# Minibinder design against a Panaeolus cyanescens lectin domain

The target was a ricin B lectin domain-containing protein from the mushroom Panaeolus cyanescens. Its site combined strands and loops, with many small or uncharged side chains. The binder was a helical miniprotein of 66 residues. All structures and binding effects described here were computed, not measured.

Target sequence: MSGPAPGNYRLQNYQSQWTLTTKTSQGGVSQPGDVVKTEKGADRAFPEESKFIVSVGVGGQYSFRNLNTKMYIGSGTDKDGNPAAVWTTSAQFWDVDPIGPGYWAISMPGAANSFWYDSSVGGNPWSEVLLQANKNLVQYYWYFVAA

Starting binder: MLSAREQLEAILARAQRLQRRARGDGDRYERLRKLLRNVRGALESGEADVIEGAVNMAKFHEQLKR

The two are predicted to dock like this:
């Protein structure tokens, strides 16, 4: 019925098992406008950069704020123009819907085709989080792990 | 030039009109209901960064519809 309780979490993609983080082995801490990324093992390698304050707003929708940088996750585009989750300075609220035990889908309110999707491909240990139509694949689902 | 609050109020009014026209389309109606909850919640919060975020989200959503 509802999403996870408000609190501090790390977010792990169901398929990749990679962790959302504002810092990756690619280097540097993310800036506003940069695409949100996952990285294998970021919960251990970048423990403070992977913690999120997860809050519930009016109407039961959720904001995600990195504990370290205080930036929010919002919507935007990657450098190629693909819809993506991006770091922002203003709060954006997302629908969080239960899929199964301990994992949820996260989507932009009002849109048919803007689910958080871990794009992990190739040989990089990090990947971009894109906004795409949910094709009922496990790459669209996220564990909220108490941090 | 409109303030973020004025922009969001205009977005609210437009979304309400679209929802009324979508009563025969259950999927669109439900998507608009979720958008309206988001927009109303941001306005009710009175917080500038939340209002700005909702404006940005709605503008991005409009671009995706193309």
């Amino acid at each position: 019925m509802s999403g996870p309780a408000p609190g501090n979490y790390r977010l792990q993609n169901y398929q990749s098992q990679w962790t959302l983080t504002t810092k990756t082995s690619q280097g540097g801490v993310s800036q506003p406008g940069d695409v949100v990324k996952t990285e294998k093992g970021a919960d251990r390698a970048f423990p403070e950069e992977s913690k999120f304050i997860v809050s519930v707003g009016v109407g039961g929708q959720y904001s995600f704020r990195n504990l370290n940088t205080k930036m929010y996750i919002g919507s935007g585009t990657d450098k190629d123009g693909n819809p993506a989750a991006v770091w922002t300075t203003s709060a954006q609220f997302w629908d969080v819907d239960p899929i199964g035990p301990g994992y949820w889908a996260i989507s932009m309110p009002g849109a048919a085709n803007s689910f958080w999707y871990d794009s992990s491909v190739g040989g990089n240990p990090w990947s971009e989080v894109l906004l795409q139509a949910n094709k009922n694949l496990v790459q669209y689902y996220w564990y909220f792990v108490a941090a | 030039m409109l303030s973020a609050r004025e922009q969001l109020e205009a977005i609210l009014a437009r979304a309400q009109r679209l929802q009324r026209r979508a009563r025969g389309d259950g999927d669109r109606y439900e998507r608009l209901r979720k958008l309206l909850r988001n927009v109303r919640g941001a306005l009710e919060s009175g917080e500038a960064d939340v209002i700005e975020g909702a404006v940005n989200m709605a503008k991005f959503h409009e671009q995706l519809k193309r």

## 1. Positions 38, 60 and 64

Changing N to S at position 38, F to D at 60 and L to D at 64 was predicted to destabilize the complex severely, with no reliable pose. Binder N38 had hydrogen-bonded to target Q61 and the F93 backbone. Binder F60 had rested on target S75, G76, P83 and M108, and binder L64 on target P83. Carboxylates probably suited this uncharged patch poorly.

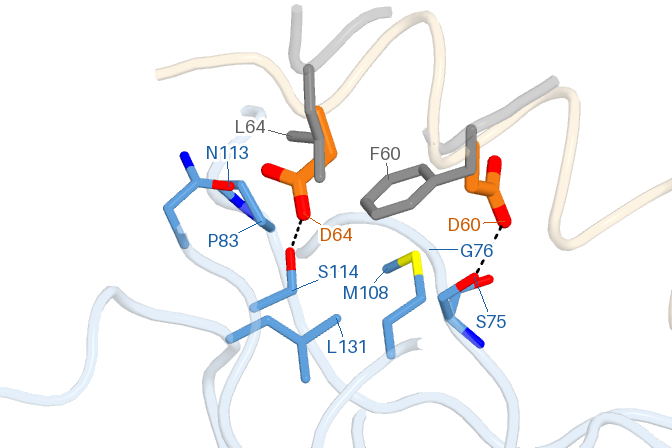
F to D at 60 and L to D at 64 near target G76, P83 and M108, with old side chains gray, new ones orange and target residues blue. The close-ups each come from a single predicted structure, whose polar contacts are dashed; the discussion ignores those that don't recur across predictions.

## 2. Positions 37, 38 and 60

With R to Q at position 37, N to R at 38 and F to D at 60, the candidate ranked far worse and could not be placed reliably. Binder R37 had hydrogen-bonded to the target's G59 backbone. As before, binder N38 and F60 were replaced together, so their roles could not be separated.

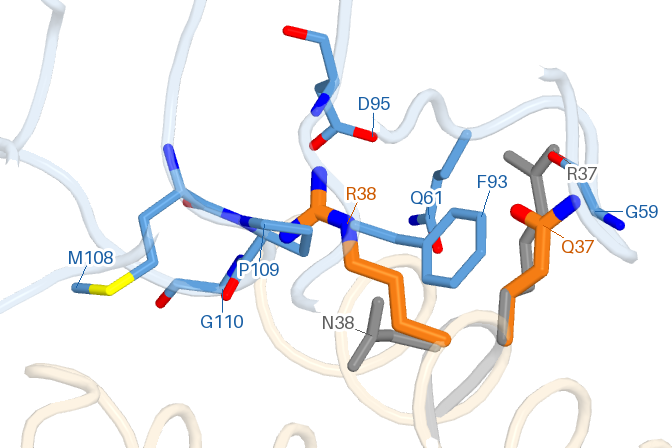
R to Q at 37 and N to R at 38, overlaid on the earlier pose near target G59, Q61 and F93.

## 3. Positions 44 and 57

E to Q at position 44 with M to R at 57 was predicted to diminish binding sharply, leaving no credible pose. In the binder, E44 had only grazed target V58, whereas M57 had packed against target Q92 and M108, making it the likelier sensitive position.

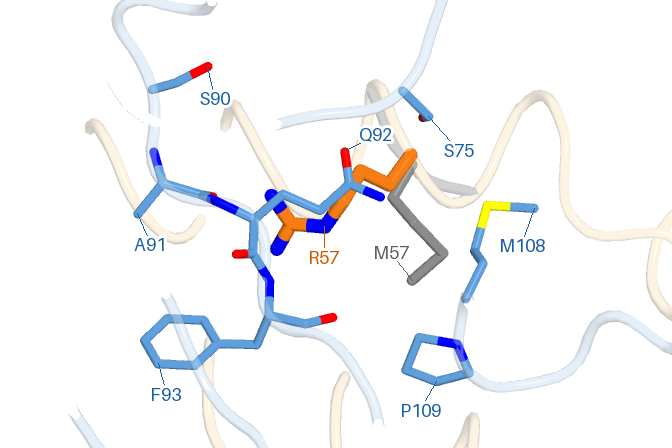
M to R at 57, overlaid on the earlier pose near target Q92 and M108.

## 4. Positions 37, 53 and 64

The candidate with R to Q at position 37, G to S at 53 and L to V at 64 ranked worse. Binder Q37 kept the bond to target G59, and binder V64 still met target P83. New hydrogen bonds joined binder S53 to the target's A91 backbone and binder V64's backbone to target N113, while binder K34 formed a salt bridge with target D97. Those gains may not have repaid the lost bonds from binder N38 and D49 to the backbone of target F93 and A91, respectively.

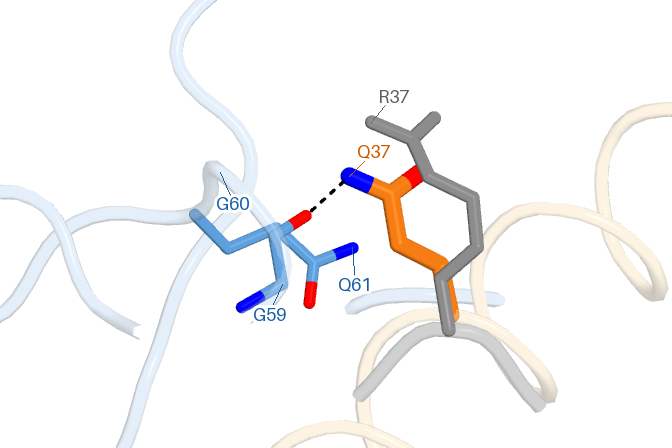
R to Q at 37 beside target G59 and Q61.

## 5. Position 57

On its own, M to R at position 57 was predicted to bind far worse, and no dependable pose emerged. This substitution was thus enough to account for candidate 3. Methionine had lain against target Q92 and M108, where a bulky, charged group was probably hard to bury.

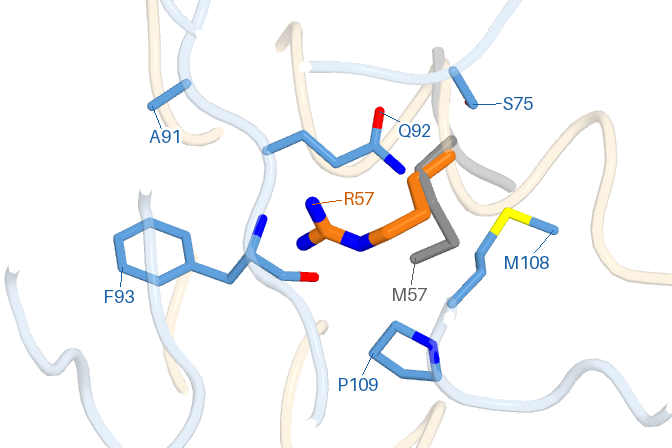
M to R at 57, overlaid on the earlier pose near target Q92, F93 and M108.

## 6. Positions 37, 53 and 61

Combining R to K at position 37, G to E at 53 and H to Q at 61 ranked far worse, without a trustworthy pose. Binder H61 had contacted target M108, G110 and A111, hydrogen-bonding to the G110 backbone. Binder G53 had skimmed target S90 and A91, where glutamate may have lacked room.

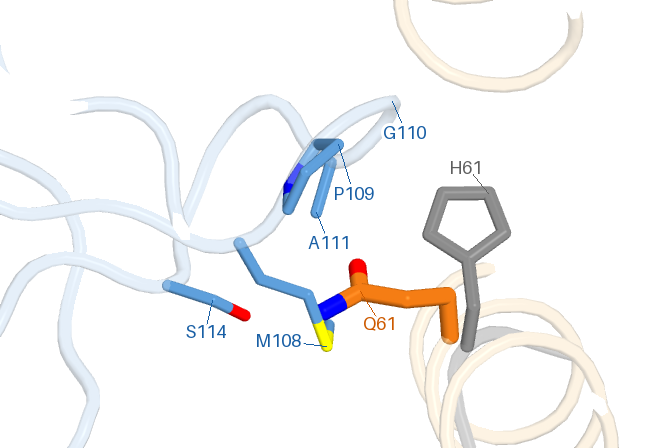
H to Q at 61, overlaid on the earlier pose near target M108, G110 and A111.

## 7. Positions 41 and 53

G to Q at position 41 and G to P at 53 were together predicted to destabilize the complex greatly, and the pose became uncertain. Both glycines had sat at the edge of contact, near target V58 and target S90 and A91 respectively. Larger residues may have crowded the interface, and proline could have distorted the binder's third helix.

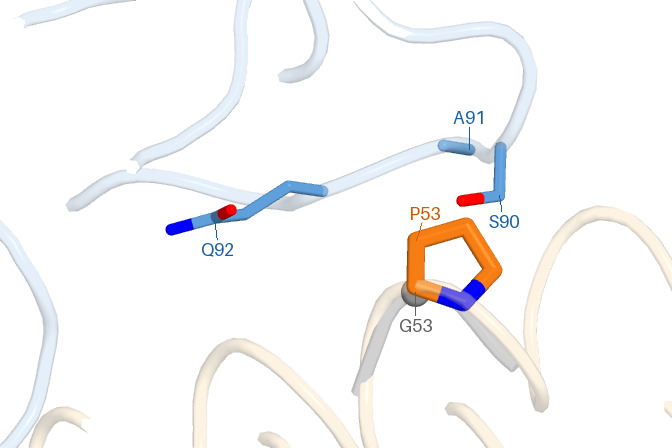
G to P at 53, overlaid on the earlier pose near target S90 and A91.

## 8. Positions 57, 61 and 63

M to Q at position 57, H to N at 61 and Q to D at 63 were predicted to boost binding, and this candidate replaced the start as the running best. Binder Q57 kept methionine's packing and added a hydrogen bond to the target's F93 backbone. Binder N61 bonded to the backbone of target P109 as well as G110, while binder D63 only brushed that loop.

Elsewhere, binder K34 gained a salt bridge to target D97, while binder N38, D49 and F60 lost their links to target F93, A91 and P83, respectively. Neutral amides plausibly suited the exposed target backbone, though no substitution could be credited alone.

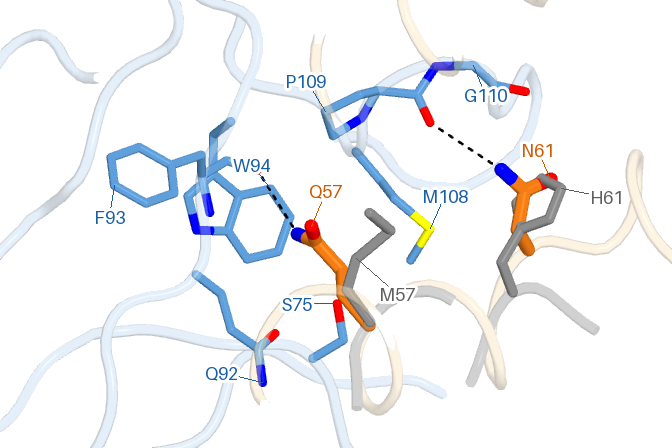
M to Q at 57 and H to N at 61 beside target F93, M108, P109 and G110.

## 9. Position 49

D to N at position 49 ranked better and was carried forward. Aspartate had hardly reached target S90 and A91, but asparagine packed against S90, perhaps because a neutral side chain was easier to bring close. Binder E44 also settled onto target V58, while binder K34's salt bridge disappeared.

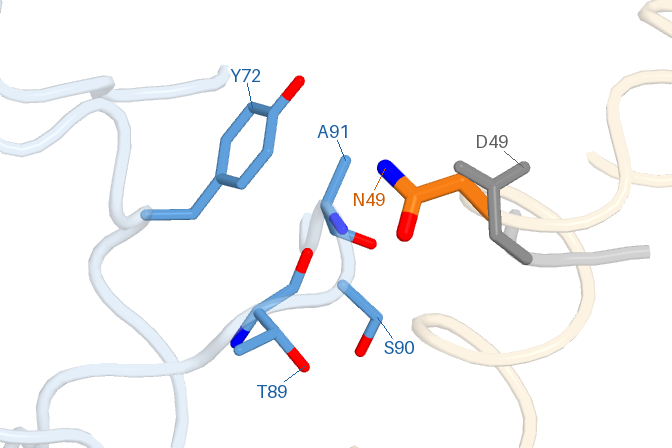
D to N at 49 beside target S90 and A91.

## 10. Positions 57 and 60

A large loss of binding was predicted for Q to E at position 57 with F to Y at 60, which gave no reliable pose. Glutamate lacked the amide with which binder Q57 had probably bonded to target F93. Tyrosine added a hydroxyl to the ring that had covered target S75, G76 and M108.

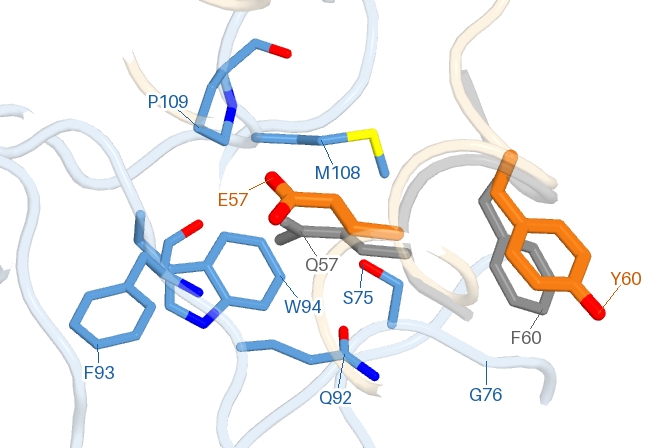
Q to E at 57 and F to Y at 60, overlaid on the earlier pose near target S75, F93 and M108.

## 11. Position 61

N to S at position 61 ranked about the same, so the running best kept asparagine. Serine hydrogen-bonded to the backbone of target G110 instead of P109, suggesting that either small polar residue could serve this loop.

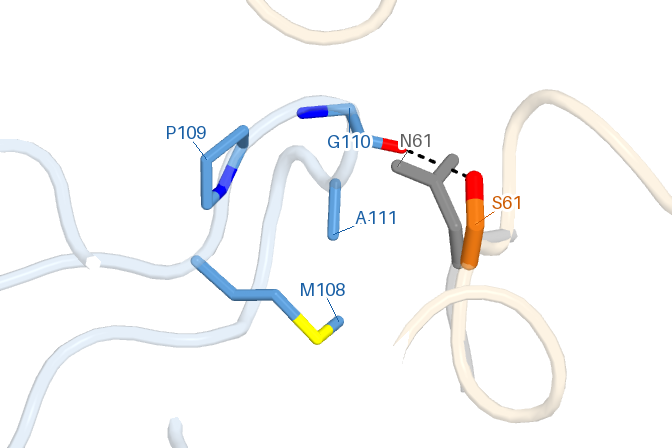
N to S at 61 beside target P109 and G110.

## 12. Position 57

By itself, Q to E at position 57 was predicted to bind far worse. Glutamate still touched target M108 but lost the Q92 packing and the F93 backbone bond. Bonds from binder K34 and N38 to target Q61, and from binder N61 to target P109, also vanished, although binder N49 gained one to target A91. The nearly unchanged shape pointed to the charge or the missing donor, and candidate 10 could be explained without its tyrosine.

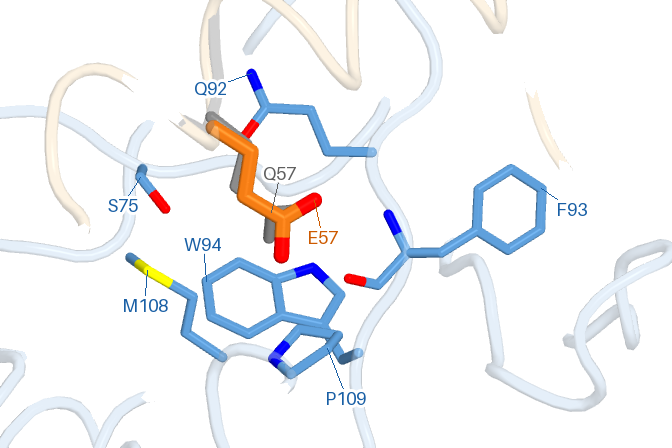
Q to E at 57 beside target Q92, F93 and M108.

## 13. Positions 62 and 63

E to D at position 62 with D to A at 63 was predicted to stabilize the complex, giving a new running best. Binder E62 had only grazed target N113, whereas the shorter D62 packed against target A111 and N113 and hydrogen-bonded to the A112 backbone. Position 63 stayed marginal. Binder R31 traded packing on target A111 for a bond to the G110 backbone, and binder N61 now met target A111. A closer fit around this loop probably helped.

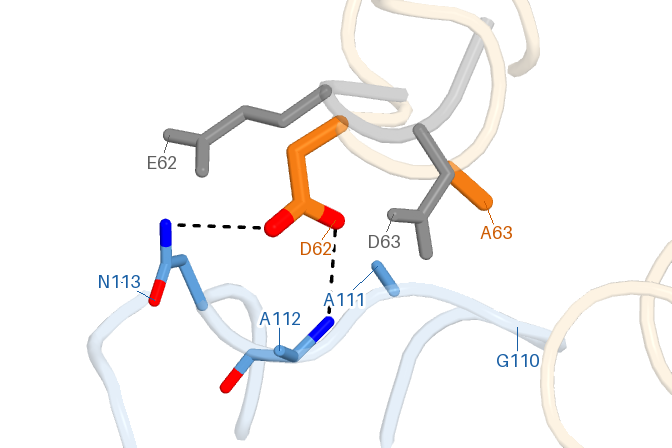
E to D at 62 and D to A at 63 beside target G110, A111, A112 and N113.

## 14. Positions 44 and 49

Substituting E to H at position 44 and N to S at 49 was predicted to diminish binding. Histidine did not keep glutamate's contact with target V58, and the shorter serine scarcely reached target S90. Either loss could have been responsible.

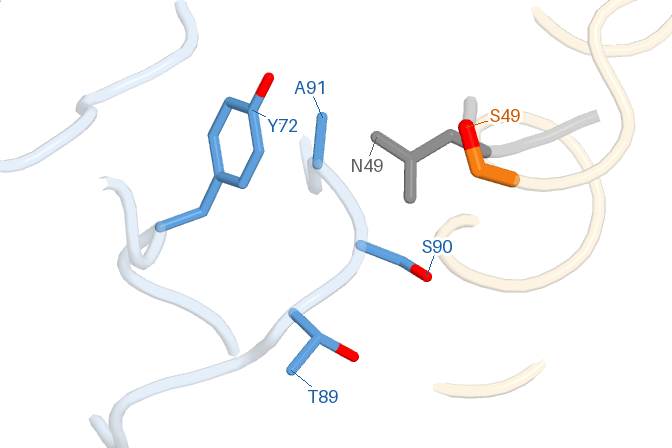
N to S at 49 beside target S90 and A91.

## 15. Positions 52 and 54

The pairing of E to Y at position 52 and A to F at 54 ranked far worse and yielded no convincing pose. Binder E52 had leaned on target S90, and binder A54 had lain just by target A91. Aromatic rings may have crowded this close approach or disturbed the binder's own packing.

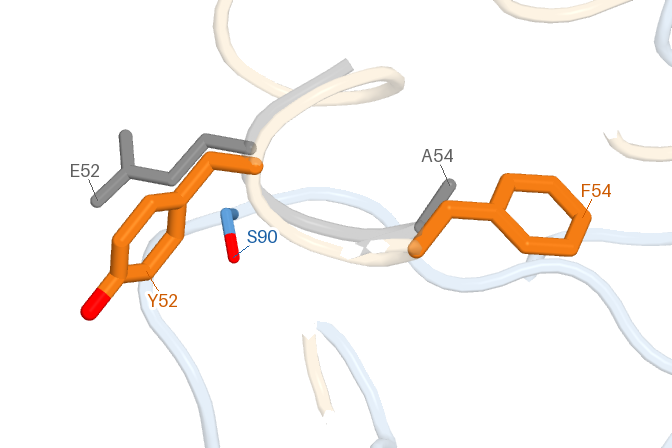
E to Y at 52 and A to F at 54, overlaid on the earlier pose near target S90.

## 16. Position 31

R to I at position 31 was predicted to bind worse. Isoleucine still touched target G110 but lost arginine's bond to that backbone and its contact with target A112. Binder N61 and D62 also slipped off target A111, and D62 lost its bond to target A112, suggesting that arginine had helped hold the loop against the binder.

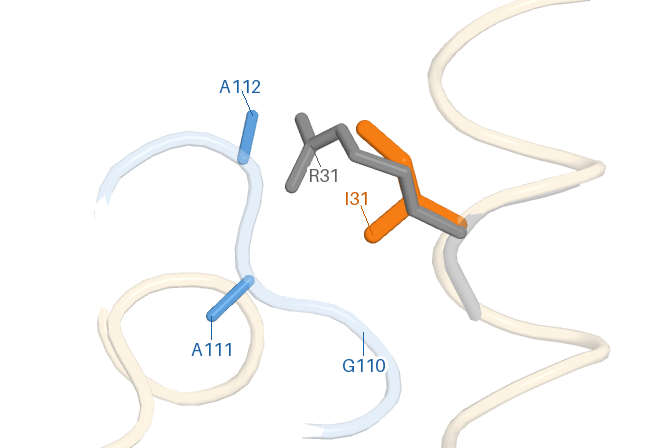
R to I at 31 beside target G110, A111 and A112.

## 17. Positions 31, 44 and 57

R to K at position 31, E to H at 44 and Q to R at 57 ranked far worse, with no reliable pose. The replaced residues had engaged target G110, V58 and F93, respectively. Arginine at 57 was the main suspect, given candidate 5.

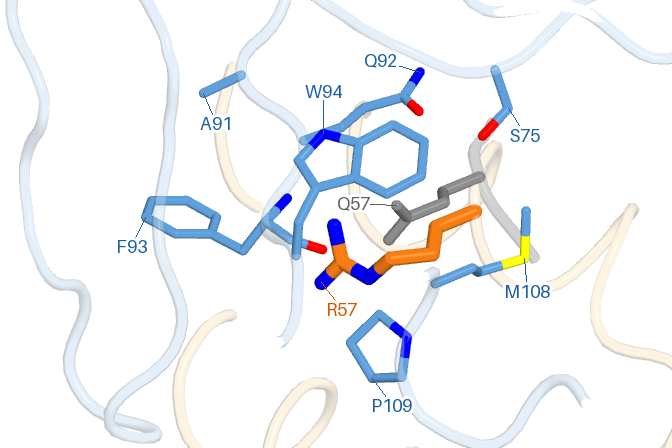
Q to R at 57, overlaid on the earlier pose near target Q92, F93 and M108.

## What the predictions favored

Candidate 13 was the best overall, ranking far better than the start with a confidently modelled interface. It carried N49, Q57, N61, D62 and A63.

Final binder: MLSAREQLEAILARAQRLQRRARGDGDRYERLRKLLRNVRGALESGEANVIEGAVNQAKFNDALKR

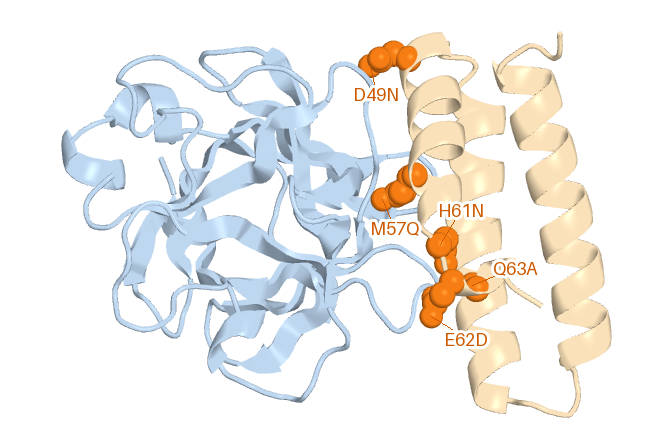
The final complex, with the target pale blue, the binder pale orange and side chains that differ from the start as orange spheres.

The predictions favored neutral packing combined with hydrogen bonds to the target's backbone. Binder position 57 suited an uncharged side chain against target Q92 and M108, with glutamine also bonding to F93. The target's P109 to N113 loop was best served by arginine at binder position 31, a small polar residue at 61 and, less certainly, aspartate at 62. Neutral asparagine was preferred at binder position 49, against target S90.

The favored design also kept binder K34 and N38 bonded to target Q61, E44 on target V58, V50 on target F93, and the F60 ring over target S75, G76 and M108, though none was tested alone. The predictions most clearly disfavored either charge at binder position 57. Aspartate at 60, glutamate or proline at 53, and aromatic rings at 52 and 54 also fared badly, but were only tried in combinations.